A nanobody against holo-[acyl-carrier-protein] synthase

The surface this nanobody covers is a largely helical patch, rich in charged side chains, on holo-[acyl-carrier-protein] synthase from Aliarcobacter butzleri. All structures and outcomes here come from comparing computed models, and none is measured.

Target sequence: MIGIDITSTDRIKKMYEKFGDKFYEKFLNPDEIELIKKPETAAGFWAAKEAASKAIGTGIGGSCSFHDIKIKKDALGAPKIKYKKEIRKKFGIKKSHLTITHDAGFAIAVVVNVLKKK

Starting nanobody: QVQLVESGGALVQPGGSLRLSCAASGFPFSSQSMRWYRQAPGKEREWVAGITSIDGITSYEDSVEGRFTISRDDARNTVYLQMNSLKPEDTAVYYCTKIKDGRSLEDPYLYWGQGTQVTVSS

Predicted complex (target, then binder):
């Protein structure tokens, strides 16, 4: 399973300027909000969660919300992604890989899911 | 004016429990995410737990997850931290915080309360 998404950093910046923390609360958990020091990071996390939802074929919605997808940093500061336990079980996900890049005012994220063997 | 007043800090034995409260005023509390930070002697302030204003979503720093519970009471403009299974490393001044008004992503300032001392020792 693979998903990709692209998100405008400027759009994220404008939404935060208008709505503040309430904007971040719509797509981030409290620990994820603490990781956001720049709008580029927030755009990356949006793209990452959108890519993760595409990788399982649902998109963001009732089957997989933004809050069902969790982002943490490892000991080296690299972002890691994980679905909620119920989603991993439903789609047979063993582990997930994430990469994020930024260029030209956009964030691009790719998510690859490794499936459990039958 | 924004005020955040923490209370409930005490001396407790290892394995004990404590409930911290933070009374908030001077802002629309029900529309703000709230956070607990702590500062141990000689260390920098560190994030402990957070709770959103929308849906009450919570998250915890790894070392306290499963032992601490953040909650909020919007009717009383109060945020709580229930601390169970306390350890000596939980000894710190605990601060209730919120992000300042002023919508700069590059310099998000926190309002800080005065803090409440929690000491865990035999």
């Amino acid at each position: 399973m693979i998903g990709i998404d692209i998100t405008s950093t400027d759009r994220i910046k404008k939404m935060y300027e208008k709505f503040g923390d309430k904007f971040y609360e719509k797509f981030l958990n409290p620990d994820e909000i603490e990781l956001i020091k720049k709008p580029e990071t927030a755009a990356g996390f949006w793209a990452a969660k959108e890519a993760a939802s595409k990788a399982i074929g649902t998109g963001i919605g009732g089957s997989c919300s933004f809050h069902d997808i969790k982002i943490k940093k490892d000991a080296l500061g690299a972002p890691k992604i994980k679905y909620k336990k119920e989603i991993r079980k439903k789609f047979g996900i063993k582990k997930s890989h994430l990469t994020i890049t930024h260029d030209a005012g956009f964030a691009i994220a790719v998510v690859v899911n490794v499936l459990k063997k039958k | 004016q924004v005020q955040l007043v923490e209370s409930g800090g005490a001396l407790v034995q290892p394995g004990g429990s404590l409930r911290l409260s933070c009374a908030a005023s001077g802002f629309p509390f029900s529309s703000q995410s709230m956070r607990w930070y702590r500062q141990a002697p000689g260390k920098e302030r560190e994030w402990v737990a957070g709770i959103t204003s929308i849906d009450g979503i919570t998250s915890y720093e790894d070392s306290v997850e499963g032992r601490f519970t953040i909650s909020r009471d919007d009717a009383r403009n109060t945020v709580y931290l229930q601390m169970n299974s306390l350890k000596p490393e939980d000894t710190a001044v605990y601060y209730c915080t919120k992000i300042k008004d002023g919508r700069s992503l590059e310099d998000p300032y926190l309002y800080w309360g005065q803090g409440t001392q929690v000491t865990v020792s035999s």

Numbering runs sequentially along each chain, with no antibody scheme. At the start, the binder's CDR2 loop lies against target E25, P30, D31 and H67, its framework reaches E34 and K72, and CDR3 sits by Y16. Edits are always in the binder, made on the best design so far, the incumbent.

True or false: with S to G at position 31, S to F at 59 and L to D at 105, predicted binding falls below the starting design's.

Result: True, it falls. Binder S59 had hydrogen-bonded to target D31, and binder L105 had rested among target K13, Y16, Y24 and P39. The variant cannot be placed reliably, but a charge probably suits that partly aromatic patch poorly.

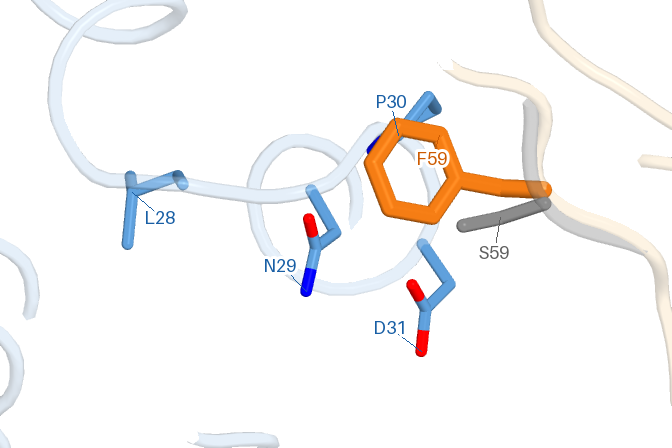
S to F at position 59, overlaid on the earlier pose near target P30 and D31, with the old side chain gray, the new orange and the target blue. These views use one predicted model apiece and draw its polar contacts as dashes; the text follows the consensus of the predictions, so the two can differ.

Do S to Y at position 33 and I to S at 57 affect binding?

Result: They seem to; predicted binding weakens. In the incumbent, S33 hydrogen-bonds to target E25 and I57 leans on target H67. No dependable pose emerges, so crowding by tyrosine and lost packing at 57 are only possibilities.

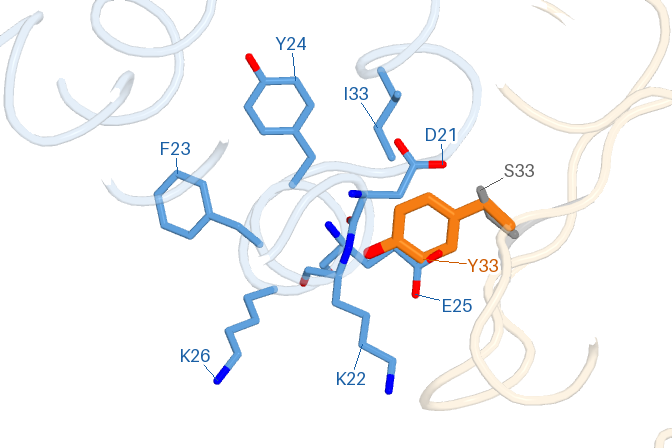
S to Y at position 33, overlaid on the earlier pose near target K22 and E25.

Are S to D at position 31 and I to R at 99 expected to enhance or reduce affinity?

Result: Expected to enhance it greatly, making this the incumbent. Both old residues only grazed the target. Now binder D31 forms a salt bridge with target K22, while R99 forms one with target D21 and hydrogen-bonds to Y16. Complementary charges plausibly outweigh a lost hydrogen bond from binder S33 to target E25.

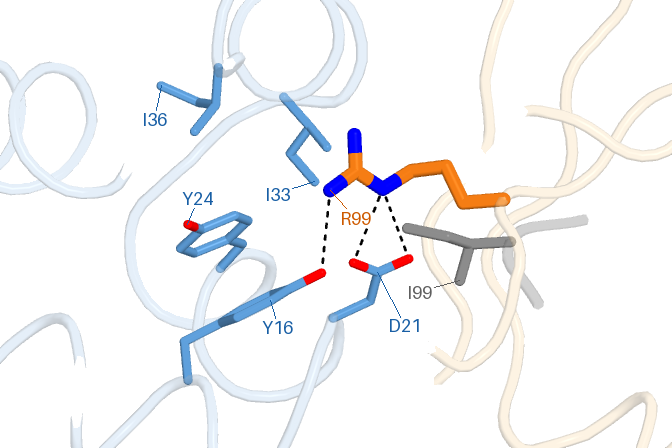
I to R at position 99, with target Y16, D21 and I33.

In what direction, if any, would R to H at position 35 and R to W at 99 move binding?

Result: Sharply downward, in the prediction. The arginines had paired with target E34 and D21. The new pose is uncertain, but neither ring offers arginine's reach or dependable positive charge.

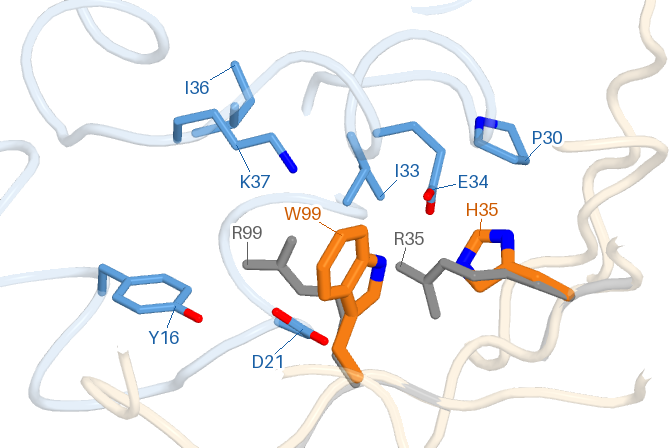
R to H at position 35 and R to W at 99, overlaid on the earlier pose near target D21 and E34.

Do S to A at position 33, L to W at 105 and P to L at 108 make the binder stick better?

Result: Yes, predicted binding improves, and all three carry forward. W105 spreads across more of the target, including Y16, Y24 and I36, and L108 settles against target K37. Added nonpolar contact may compensate for the backbone hydrogen bond to target E25 lost at position 33.

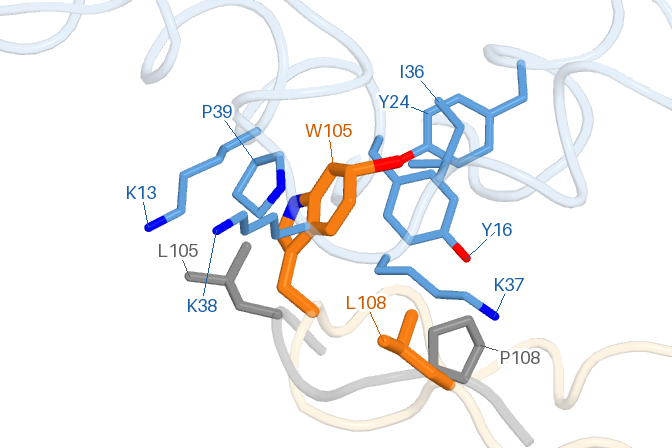
L to W at position 105 and P to L at 108, with target Y16, Y24 and K37.

Would Q to N at position 32, L to N at 108 and Y to A at 109 tighten or loosen the grip?

Result: Tighten it, as modelled, giving a new incumbent. The edited residues touch little and do not explain this. Elsewhere, binder G102 gains a backbone hydrogen bond with target D21, and binder D101 no longer sits near that like charge, so CDR3 may be better seated.

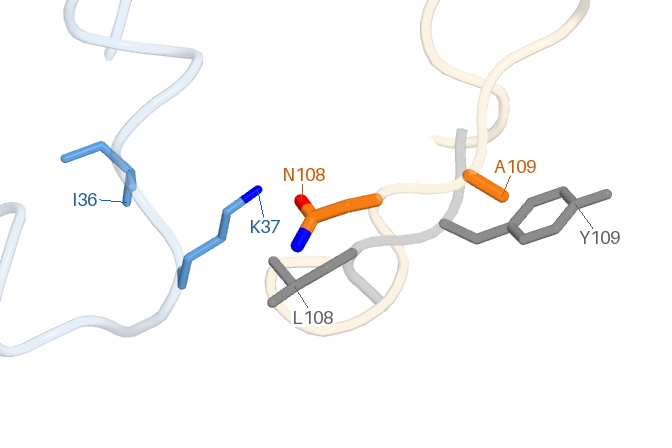
L to N at position 108 and Y to A at 109, with target I36 and K37.

True or false: with W to L at position 105 and N to L at 108, predicted binding falls below the incumbent's.

Result: False; it rises, and this variant takes over. L105 keeps only target Y16, while L108 regains target K37. Binder R103 adds a hydrogen bond to the target's F19 backbone and contact with G20, which may offset the smaller footprint at 105.

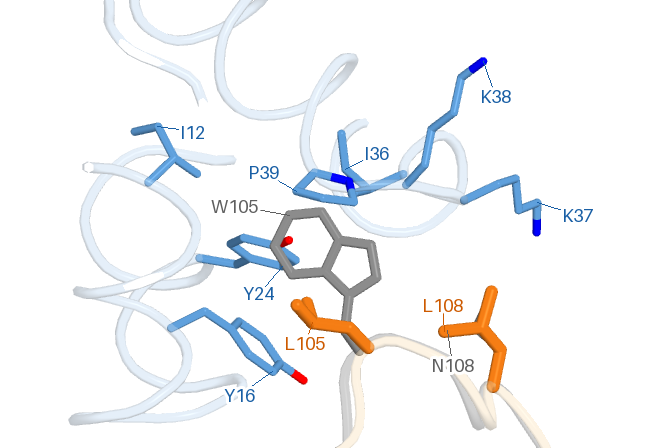
W to L at position 105 and N to L at 108, with target Y16, K37 and P39.

Do R to Y at position 35, R to H at 99 and R to Q at 103 affect binding?

Result: Apparently so; predicted binding weakens greatly. The salt bridges to target E34 and D21 vanish, as do R103's hydrogen bonds to the target backbone at E17, K18 and F19. The binder adopts a different pose, near target I60, S65 and F66, suggesting that the arginines together fix its position.

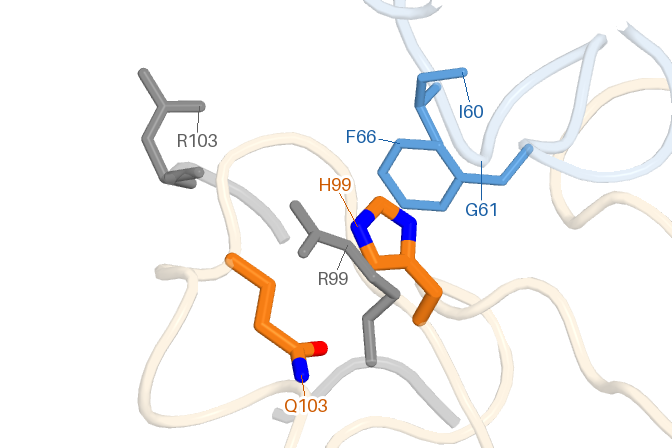
R to H at position 99 and R to Q at 103, with the old binder overlaid on the new pose near target I60 and F66.

Are R to K at position 99 and R to S at 103 expected to enhance or reduce affinity?

Result: Expected to reduce it greatly. Lysine keeps the salt bridge to target D21 but drops the hydrogen bond to Y16, and S103 makes no lasting contact. Binder G102 and S104 also lose their backbone bonds. Charge at 99 alone seems insufficient to hold the loop.

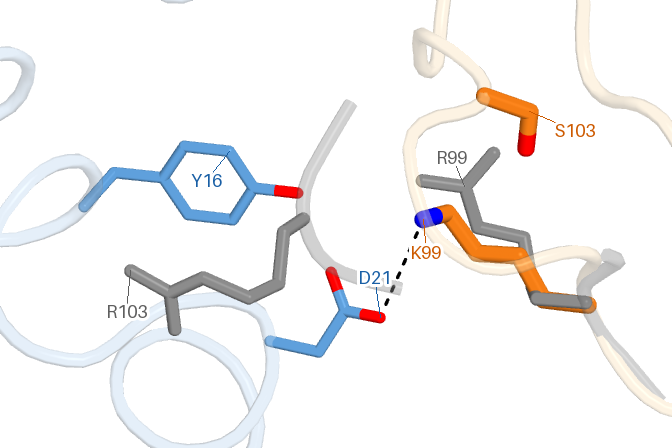
R to K at position 99 and R to S at 103, with the old binder overlaid on the new pose near target Y16 and D21.

In what direction, if any, would I to L at position 57 and G to S at 102 move binding?

Result: Predicted binding stays about level, and the incumbent remains. Leucine still meets target H67, and S102 keeps the bonds to target Y16 and D21, presumably because they use the backbone and serine is small.

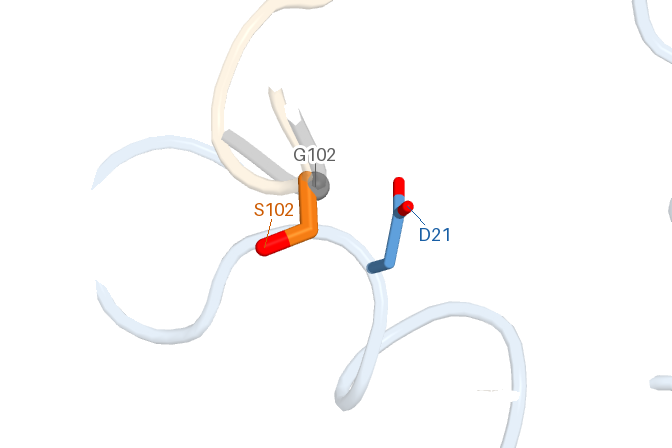
G to S at position 102, beside target D21.

Do I to S at position 57 and R to P at 103 make the binder stick better?

Result: No, predicted binding is far worse, with no trustworthy pose. Proline cannot donate arginine's hydrogen bonds to the target backbone and may distort the loop, while serine offers target H67 less surface.

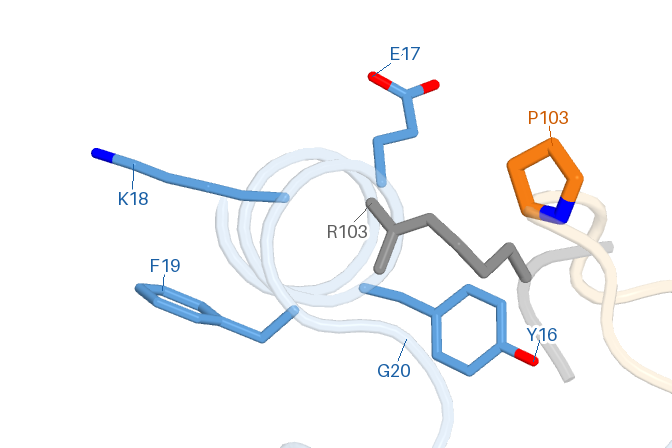
R to P at position 103, with target E17, K18 and F19.

Would T to S at position 52, S to Y at 53 and T to V at 58 tighten or loosen the grip?

Result: Loosen it considerably, as modelled. Target E25 loses its hydrogen bonds from binder positions 53 and 54. A new one from S52, plus tyrosine's contact with target K22 and E25, apparently cannot compensate. Position 58 stays peripheral.

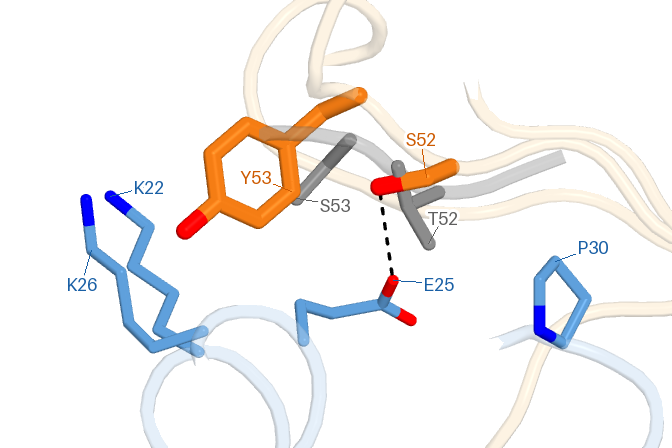
T to S at position 52 and S to Y at 53, with target K22, E25 and P30.

True or false: with R to K at position 35, G to Y at 102 and S to D at 104, predicted binding falls below the incumbent's.

Result: True, by a wide margin. Lysine preserves the salt bridge to target E34, but the backbone bonds from binder 102 and 104 to the target's Y16 and D21 region disappear. The loop edits therefore look the likelier cause.

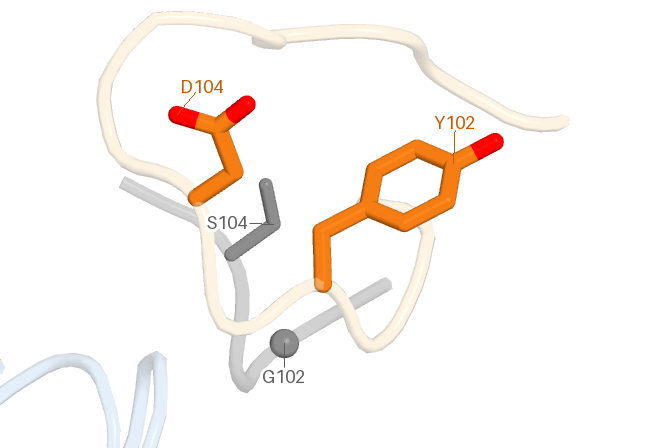
G to Y at position 102 and S to D at 104, with the old binder overlaid on the new pose.

Do T to H at position 52, I to K at 54 and L to E at 108 affect binding?

Result: They seem to; predicted binding drops steeply. I54 had lain against target K22 and K26, its backbone bonded to E25. K54 loses these contacts and puts a positive charge near K22, probably outweighing histidine's new bond to target L28. E108 still touches target K37.

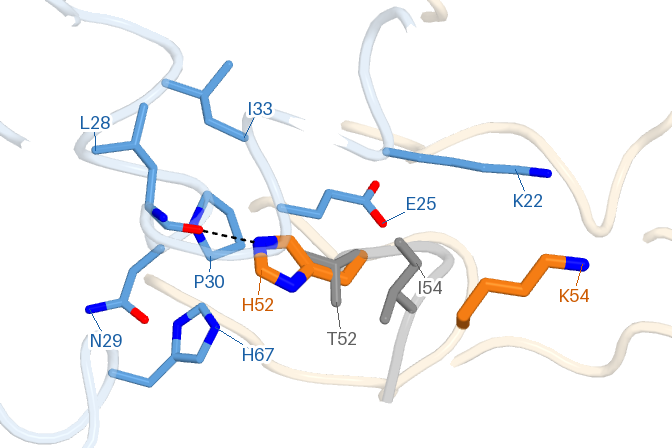
T to H at position 52 and I to K at 54, with target K22, E25 and L28.

Are D to S at position 31 and R to G at 99 expected to enhance or reduce affinity?

Result: Expected to reduce it severely. The model finds no convincing placement, consistent with removing the charged partners of target K22 and D21 together.

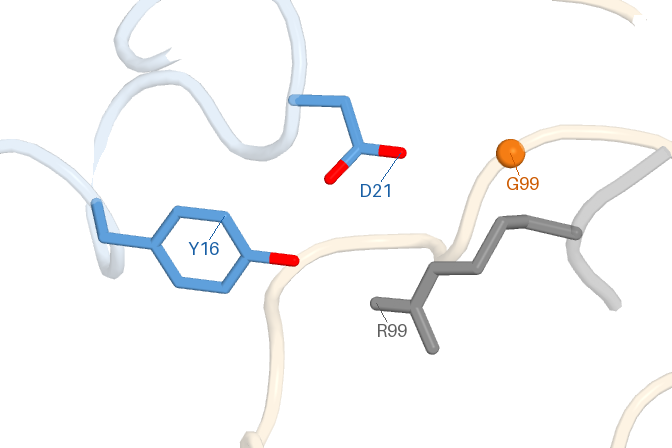
R to G at position 99, with target Y16 and D21.

In what direction, if any, would S to N at position 59, L to S at 105 and L to F at 108 move binding?

Result: Far downward, in the prediction. N59 loses the hydrogen bond to target D31 and S105 leaves target Y16, though F108 retains target K37. Binder R99, G102 and R103 also shed hydrogen bonds, suggesting a wider disturbance of CDR3.

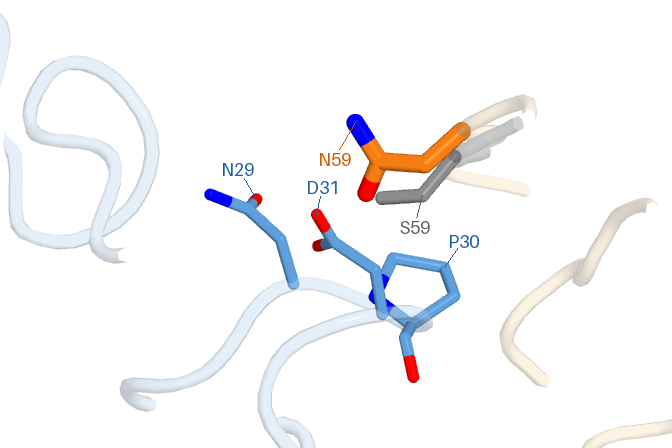
S to N at position 59, with target P30 and D31.

The best design overall is the seventh variant, predicted to bind far better than the start. It differs from it by carrying D31, N32, A33, R99, L108 and A109.

Final sequence: QVQLVESGGALVQPGGSLRLSCAASGFPFSDNAMRWYRQAPGKEREWVAGITSIDGITSYEDSVEGRFTISRDDARNTVYLQMNSLKPEDTAVYYCTKRKDGRSLEDLALYWGQGTQVTVSS

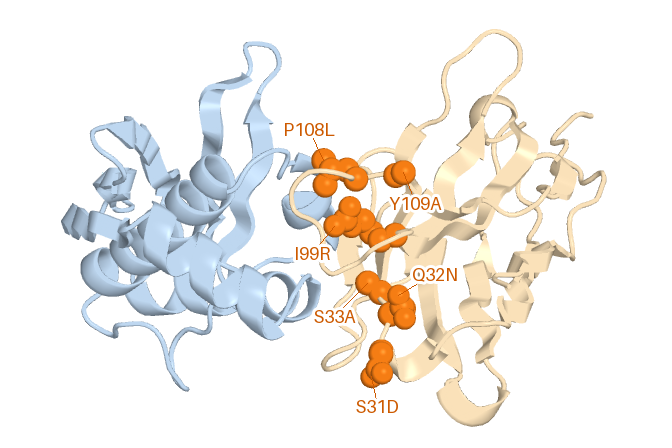
The final complex, with the target pale blue, the binder pale orange and side chains that differ from the start as orange spheres.

The predictions favor a binder that matches this surface's charges: aspartate at 31 for target K22, a positive residue at 35 for target E34, and arginine at 99 for target D21 and Y16. In CDR3 they favor arginine at 103 against the target backbone, small residues at 102 and 104, and a hydrophobic side chain at 105. Leucine suits 108, although asparagine also appears in an improved variant.

In CDR2 they favor S53 and I54 around target E25, isoleucine or leucine at 57 against target H67, and serine at 59 for target D31. They disfavor bulky rings at 33, 53, 99 and 102, a positive charge at 54, and small polar or acidic residues at 105. Because the edits come in groups, each single-position preference remains an inference.